A binder for this site had to satisfy two kinds of surface at once: helices that mix small hydrophobic side chains with charged ones, and a proline-rich loop that offers rings to lean on and backbone groups to hydrogen-bond with. The target was a bacterial protein containing a carboxymuconolactone decarboxylase-like domain. None of these binders was made or tested, so every structure and outcome is a computed prediction.

The target sequence, possibly one domain of the protein: MARVPYLRREDADESLKPLYDRLETERKVPTANIFLALAGAPAQLDAFLTYANSLRAADLSPKLRELAILTVGHATRSVYEVAHHQSHGLKAGLTEEQLAAVADFESSALFDATEKAVMRLAKESTLQVDVSLETWRAAAEHLTDRQMVELSLSIAWYNSGVRIMGLLDIDLEDNYPHPFPNS

The starting minibinder, 73 residues long: DELADLFEELVDQFDGNYGKAFDAFLDYLEDLDDDDQEEAFEAFLEYIDEDVDDEEFFAILRINFRRFKRARR

The binder's fourth helix supplied most of the interface, touching both the target's helices and its loop around P177. Binder residues N17, K20 and D23, in and just before the second helix, also held that loop. Each trial changed the baseline, meaning the best design so far.

## Trial 1: R70K

As a result of R70K, predicted affinity decreased. In the binder's fourth helix, R70 had rested against the target's A100 and A101 and formed a salt bridge with D104. Lysine kept only the A101 contact, suggesting that the same charge on a shorter side chain could not reach as well. The baseline kept arginine.

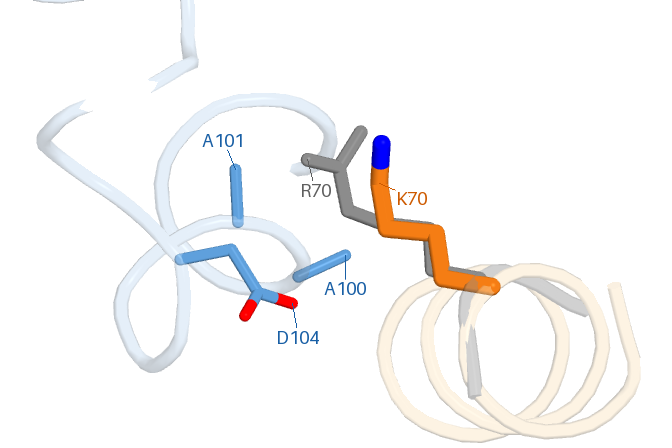
R70K beside target residues A100, A101 and D104, with the old side chain gray, the new one orange and the target's residues blue. Each close-up shows one of several predicted models, with close polar atoms joined by dashes; the text goes by what most predictions agree on, which may be fewer bonds.

## Trial 2: I60F

I60F yielded a binder predicted to grip the target far less firmly than the baseline. The fourth-helix isoleucine had nestled against the target's Q86 and P177. With phenylalanine, the binder could not be placed reliably, so the new contacts were unknown. A rigid aromatic ring may have fitted poorly where a compact, branched side chain had sat.

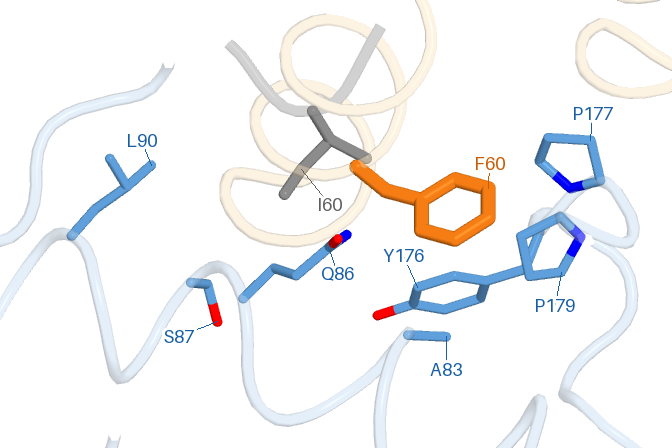
I60F among target residues including Q86, L90 and P177.

## Trial 3: I60M

I60M made the binder bind much worse in the prediction. Methionine still touched the target's P177 but traded Q86 for Y176. Although binder E30 gained a hydrogen bond to target N182, binder D23 lost touch with target P177, and binder E56 and R62 lost their salt bridges. Hydrophobicity alone seemed insufficient without isoleucine's shape, and I60 stayed.

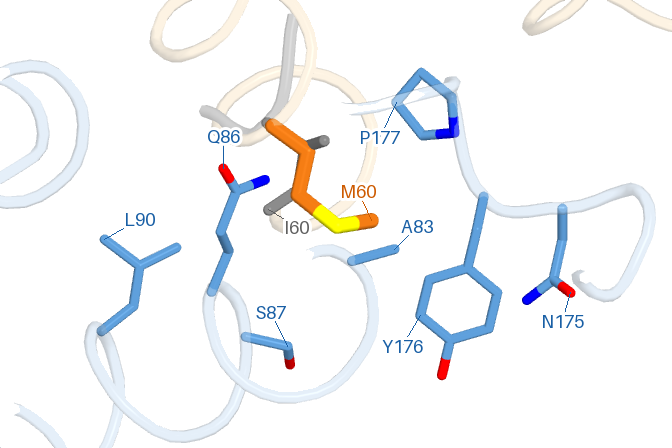
I60M near the target's Q86, Y176 and P177.

## Trial 4: A59N

The computed affinity conferred by A59N trailed the baseline's by a wide margin. The fourth-helix alanine had sat against the target's E96, and the variant gave no trustworthy binding arrangement. Asparagine is larger, more polar and less inclined to form a helix, any of which could have mattered.

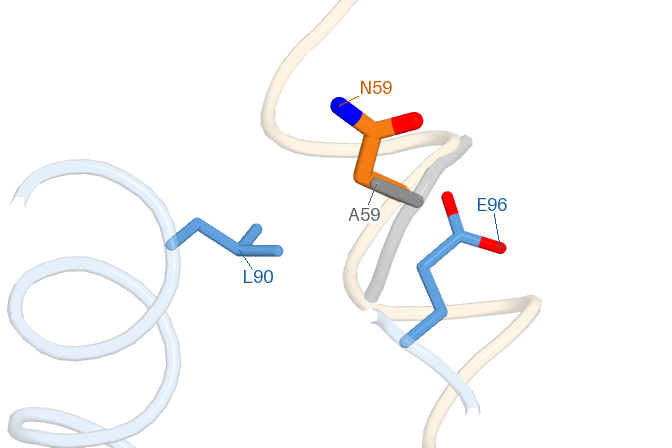
A59N alongside the target's L90 and E96.

## Trial 5: E56A

With E56A, predicted affinity roughly held. The fourth-helix glutamate had made a salt bridge with the target's K28 and a hydrogen bond to S87, while alanine made no lasting contact. Those bonds apparently added little, as often happens when water competes for polar groups. With no clear gain, the baseline was unchanged.

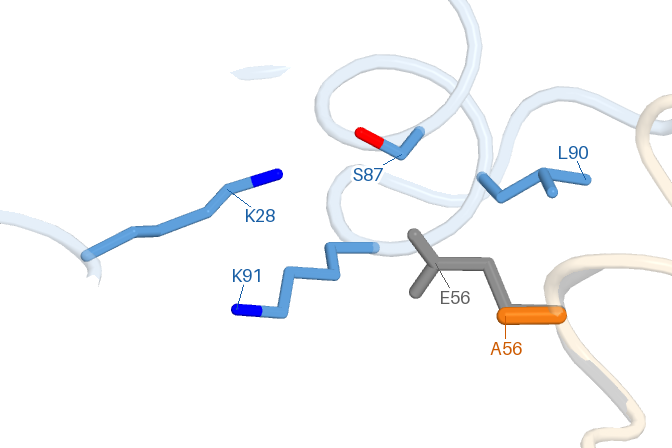
E56A with the target's K28, S87, L90 and K91.

## Trial 6: L61G

L61G produced a binder expected to grip far less firmly than the baseline. Leucine had reached from the fourth helix to the target's P177, and without it no dependable complex emerged. Glycine probably cost both hydrophobic packing and helix stability, since it removes the side chain and loosens the backbone.

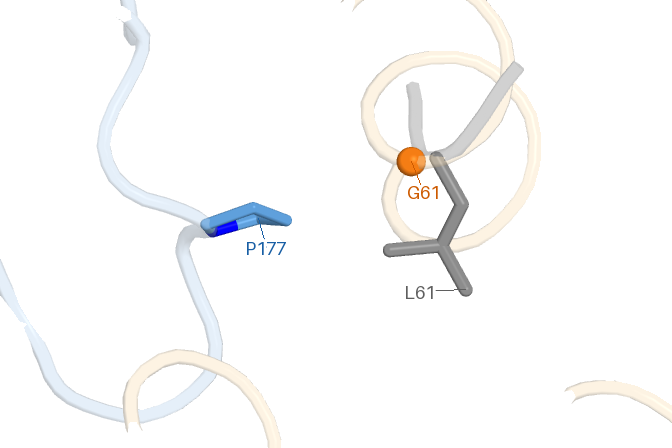
L61G next to the target's P177.

## Trial 7: R67I

R67I made the binder bind better in the prediction. The fourth-helix arginine had leaned on the target's H74 and hydrogen-bonded to Q86 and the backbones of L99 and P179. Isoleucine replaced all of this with packing against the target's A100 and P181. Elsewhere, binder K20 gained packing on target D174, and binder E56 lost its salt bridge to target K28.

Hydrogen bonds do not always repay the cost of stripping water from a charged group, which may explain why a nonpolar side chain did better. R67I was carried into the baseline.

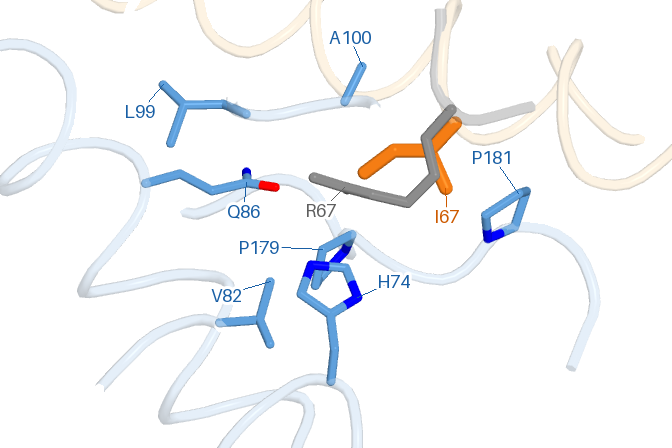
R67I among target residues including H74, Q86, A100 and P181.

## Trial 8: I63Y

The modelled affinity with I63Y fell far short of the new baseline's. From the middle of the fourth helix, I63 had fitted against the target's L90, E96, L99 and A100. The variant had no reliable placement, but a plausible reading was that tyrosine's ring and hydroxyl were too much for this largely hydrophobic patch.

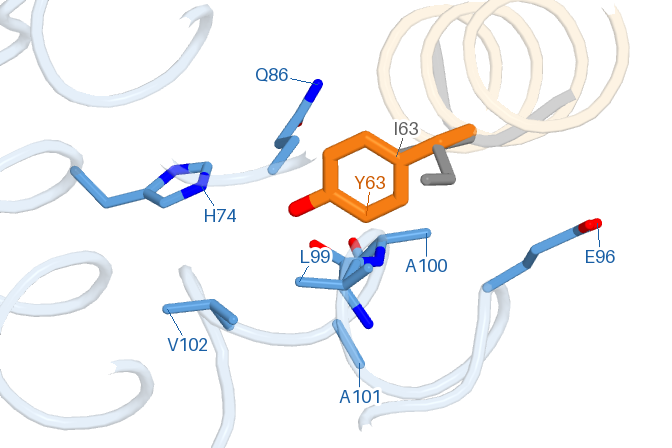
I63Y, laid onto the earlier design's pose, near the target's Q86, E96, L99 and A100.

## Trial 9: N64Y

As a result of N64Y, predicted affinity dropped. The fourth-helix asparagine had hydrogen-bonded to the target's Q86 and the backbone of H178. Tyrosine instead lay against those residues, P177 and P179. Binder N17 gained packing on target D174, but binder I60 lost target Q86 and binder R66 lost its salt bridge to target E96. Broader packing apparently could not replace the small amide's bonds, and N64 stayed.

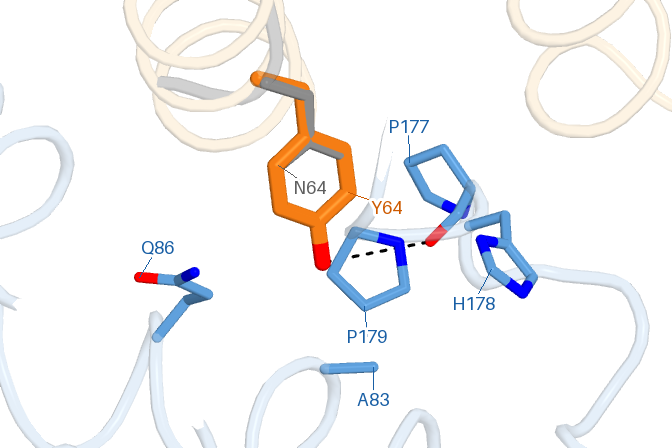
N64Y beside the target's Q86, P177, H178 and P179.

## Trial 10: I67T

I67T yielded a binder predicted to grip less firmly than the baseline. Threonine kept isoleucine's contact with the target's P181 but lost A100. Binder K20's packing on target D174 and binder R66's salt bridge to target E96 also disappeared. Threonine branches like isoleucine but is smaller and polar, consistent with this position preferring hydrophobic bulk.

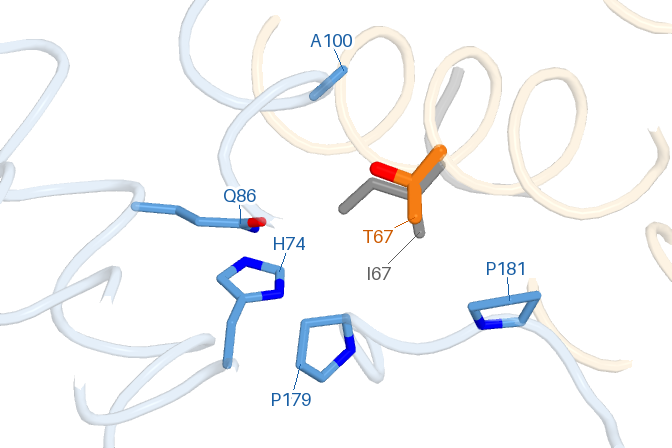
I67T near target residues including A100 and P181.

## Trial 11: A59G

A59G made the modelled binding worse. Glycine only grazed the target's E96, where alanine's methyl group had rested. Binder E56 regained its salt bridge to target K28 and binder I63 picked up target Q86, without making up the difference. Together with A59N, this suggested a need for a small side chain that favors a helix.

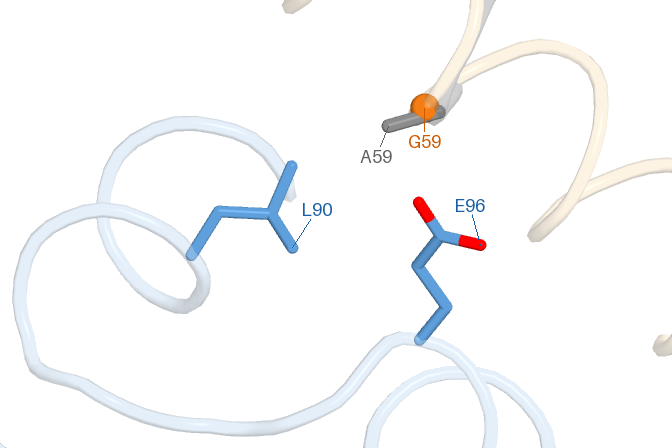
A59G with the target's L90 and E96.

## Trial 12: N64G

The predicted affinity conferred by N64G lagged far behind the baseline's. The hydrogen bonds to the target's Q86 and H178 vanished, and glycine made no stable contact. Binder N17 and F22 gained contacts with the target's loop, while binder K20 lost packing and R66 lost a salt bridge. Both replacements of N64 pointed to the value of its bonds, and glycine may also have weakened the helix.

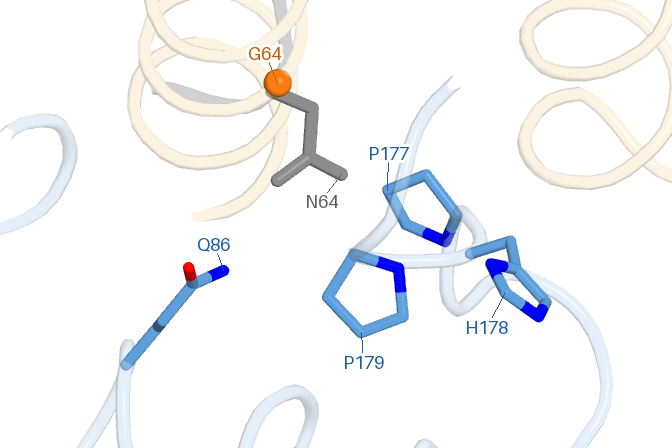
N64G alongside the target's Q86, P177, H178 and P179.

## Trial 13: G19A

As a result of G19A, predicted affinity increased. In the binder's second helix, glycine had only brushed the target's P177, whereas alanine settled against both N175 and P177. The added methyl group probably filled a small gap and may have steadied the helix too. G19A joined R67I in the baseline.

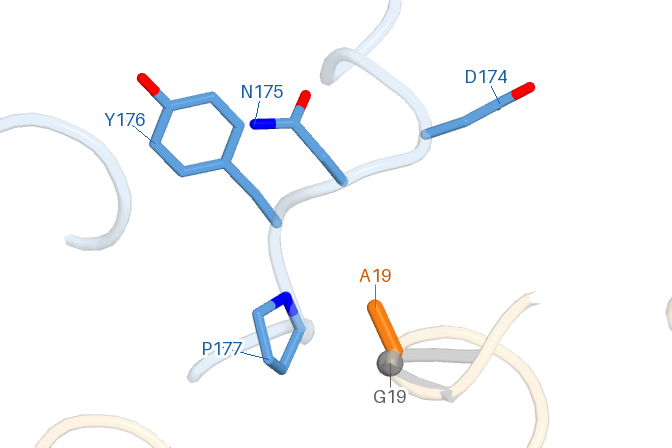
G19A beside the target's D174, N175, Y176 and P177.

## Trial 14: R70K

On this baseline, R70K gave a binder expected to grip about as firmly. Lysine kept arginine's hydrogen bond to the backbone of the target's A100 and lost the contact with A101. Unlike in the first trial, arginine had no salt bridge with target D104 to lose, which may explain why the same substitution was now tolerated. R70 remained.

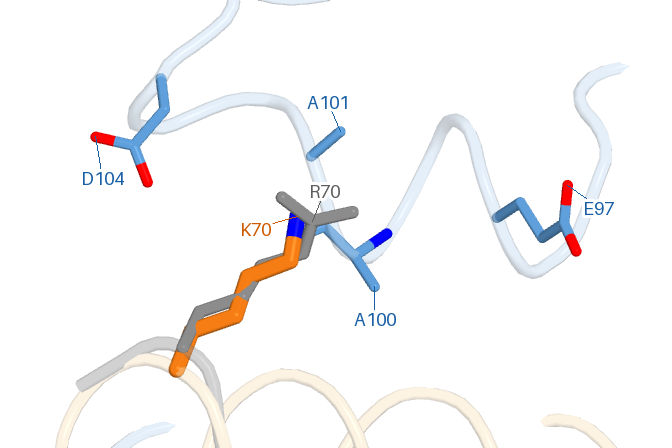
R70K with the target's E97, A100, A101 and D104.

## Trial 15: D36E

D36E made no appreciable difference to predicted binding. This position lay in the binder's third helix, and neither aspartate nor glutamate kept any regular contact with the target. The substitution preserved the charge and was not carried forward.

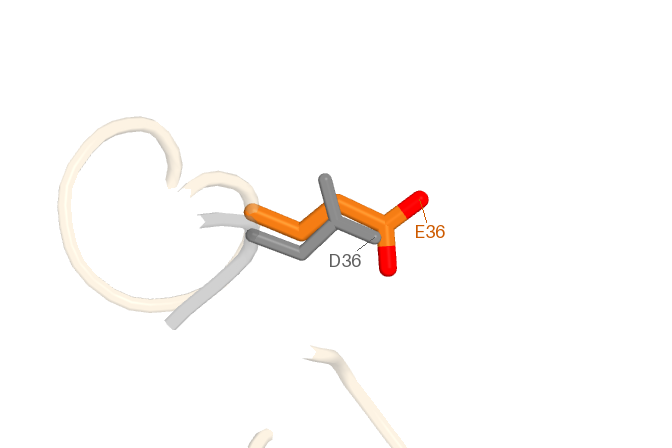
D36E, with no target residue close enough to be drawn.

## Trial 16: R66S

The computed affinity with R66S roughly equalled the baseline's. The fourth-helix arginine had formed salt bridges with the target's E96 and E97 and rested on E97 and A100, while serine scarcely reached A100. New packing by binder E56 on target S87 and binder R70 on target A100 may have compensated, or the bridges may have been worth little. The baseline kept R66.

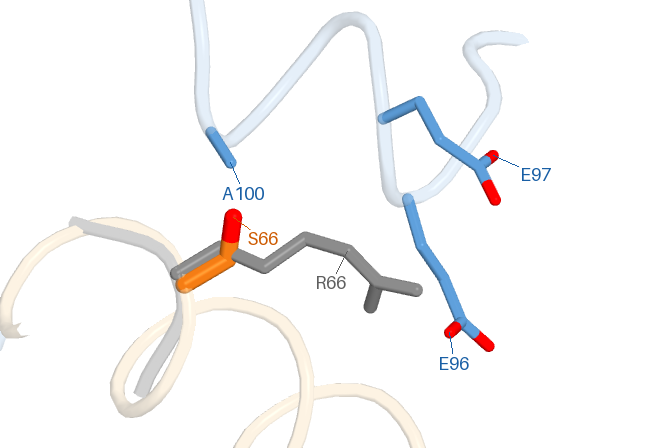
R66S near the target's E96, E97 and A100.

## Trial 17: E56Y

With E56Y, predicted affinity stayed about level. Tyrosine exchanged glutamate's hydrogen bond to the target's S87 for packing against L90 and K91, while binder I60 lost contact with target Q86. As with alanine earlier, the position seemed tolerant of very different chemistry, and E56 was retained.

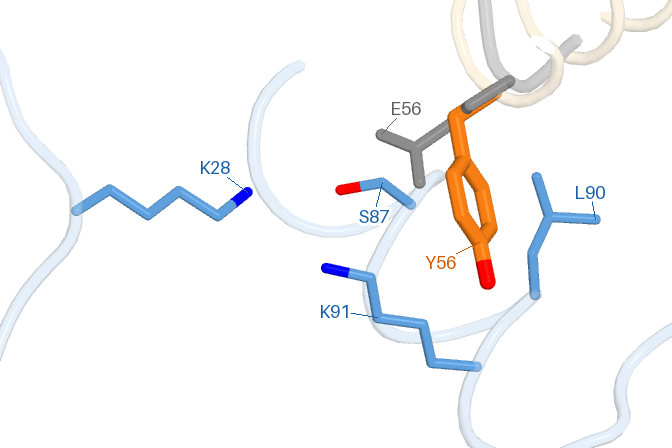
E56Y beside the target's K28, S87, L90 and K91.

## What this target wants

The best design carried G19A and R67I, and it was predicted to bind far better than the start, with a confidently modelled interface.

Its sequence: DELADLFEELVDQFDGNYAKAFDAFLDYLEDLDDDDQEEAFEAFLEYIDEDVDDEEFFAILRINFRIFKRARR

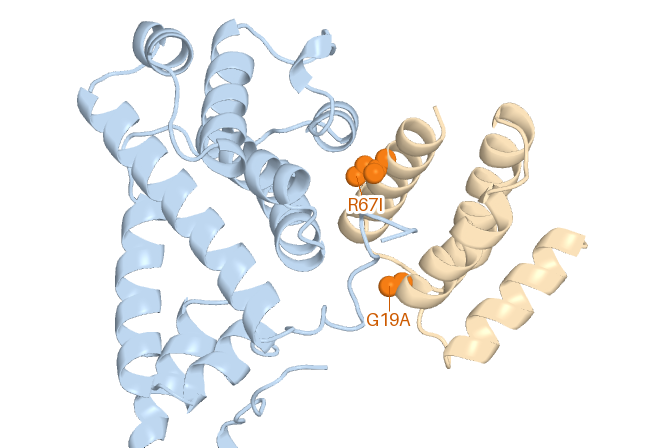
The whole final complex, with the target pale blue, the binder pale orange and the side chains from G19A and R67I as orange spheres.

The predictions favor closely fitted hydrophobic side chains at the center of the interface. On the binder, that means isoleucine at 60 and leucine at 61 against the target's P177, isoleucine at 63 against its L90, L99 and A100, and isoleucine at 67 beside its A100. Alanine suits binder positions 19 and 59, where a methyl group meets the target. Binder position 64 favors asparagine, which hydrogen-bonds to the target's Q86 and H178 backbone.

The charged edge appears more forgiving: binder positions 56 and 66 could each give up their salt bridges with little predicted change, while lysine at 70 was tolerated only in the later design. The predictions argue against aromatic rings at binder positions 60, 63 and 64, methionine at 60, glycine at 19, 59, 61 and 64, and the polar alternatives tried at 59 and 67.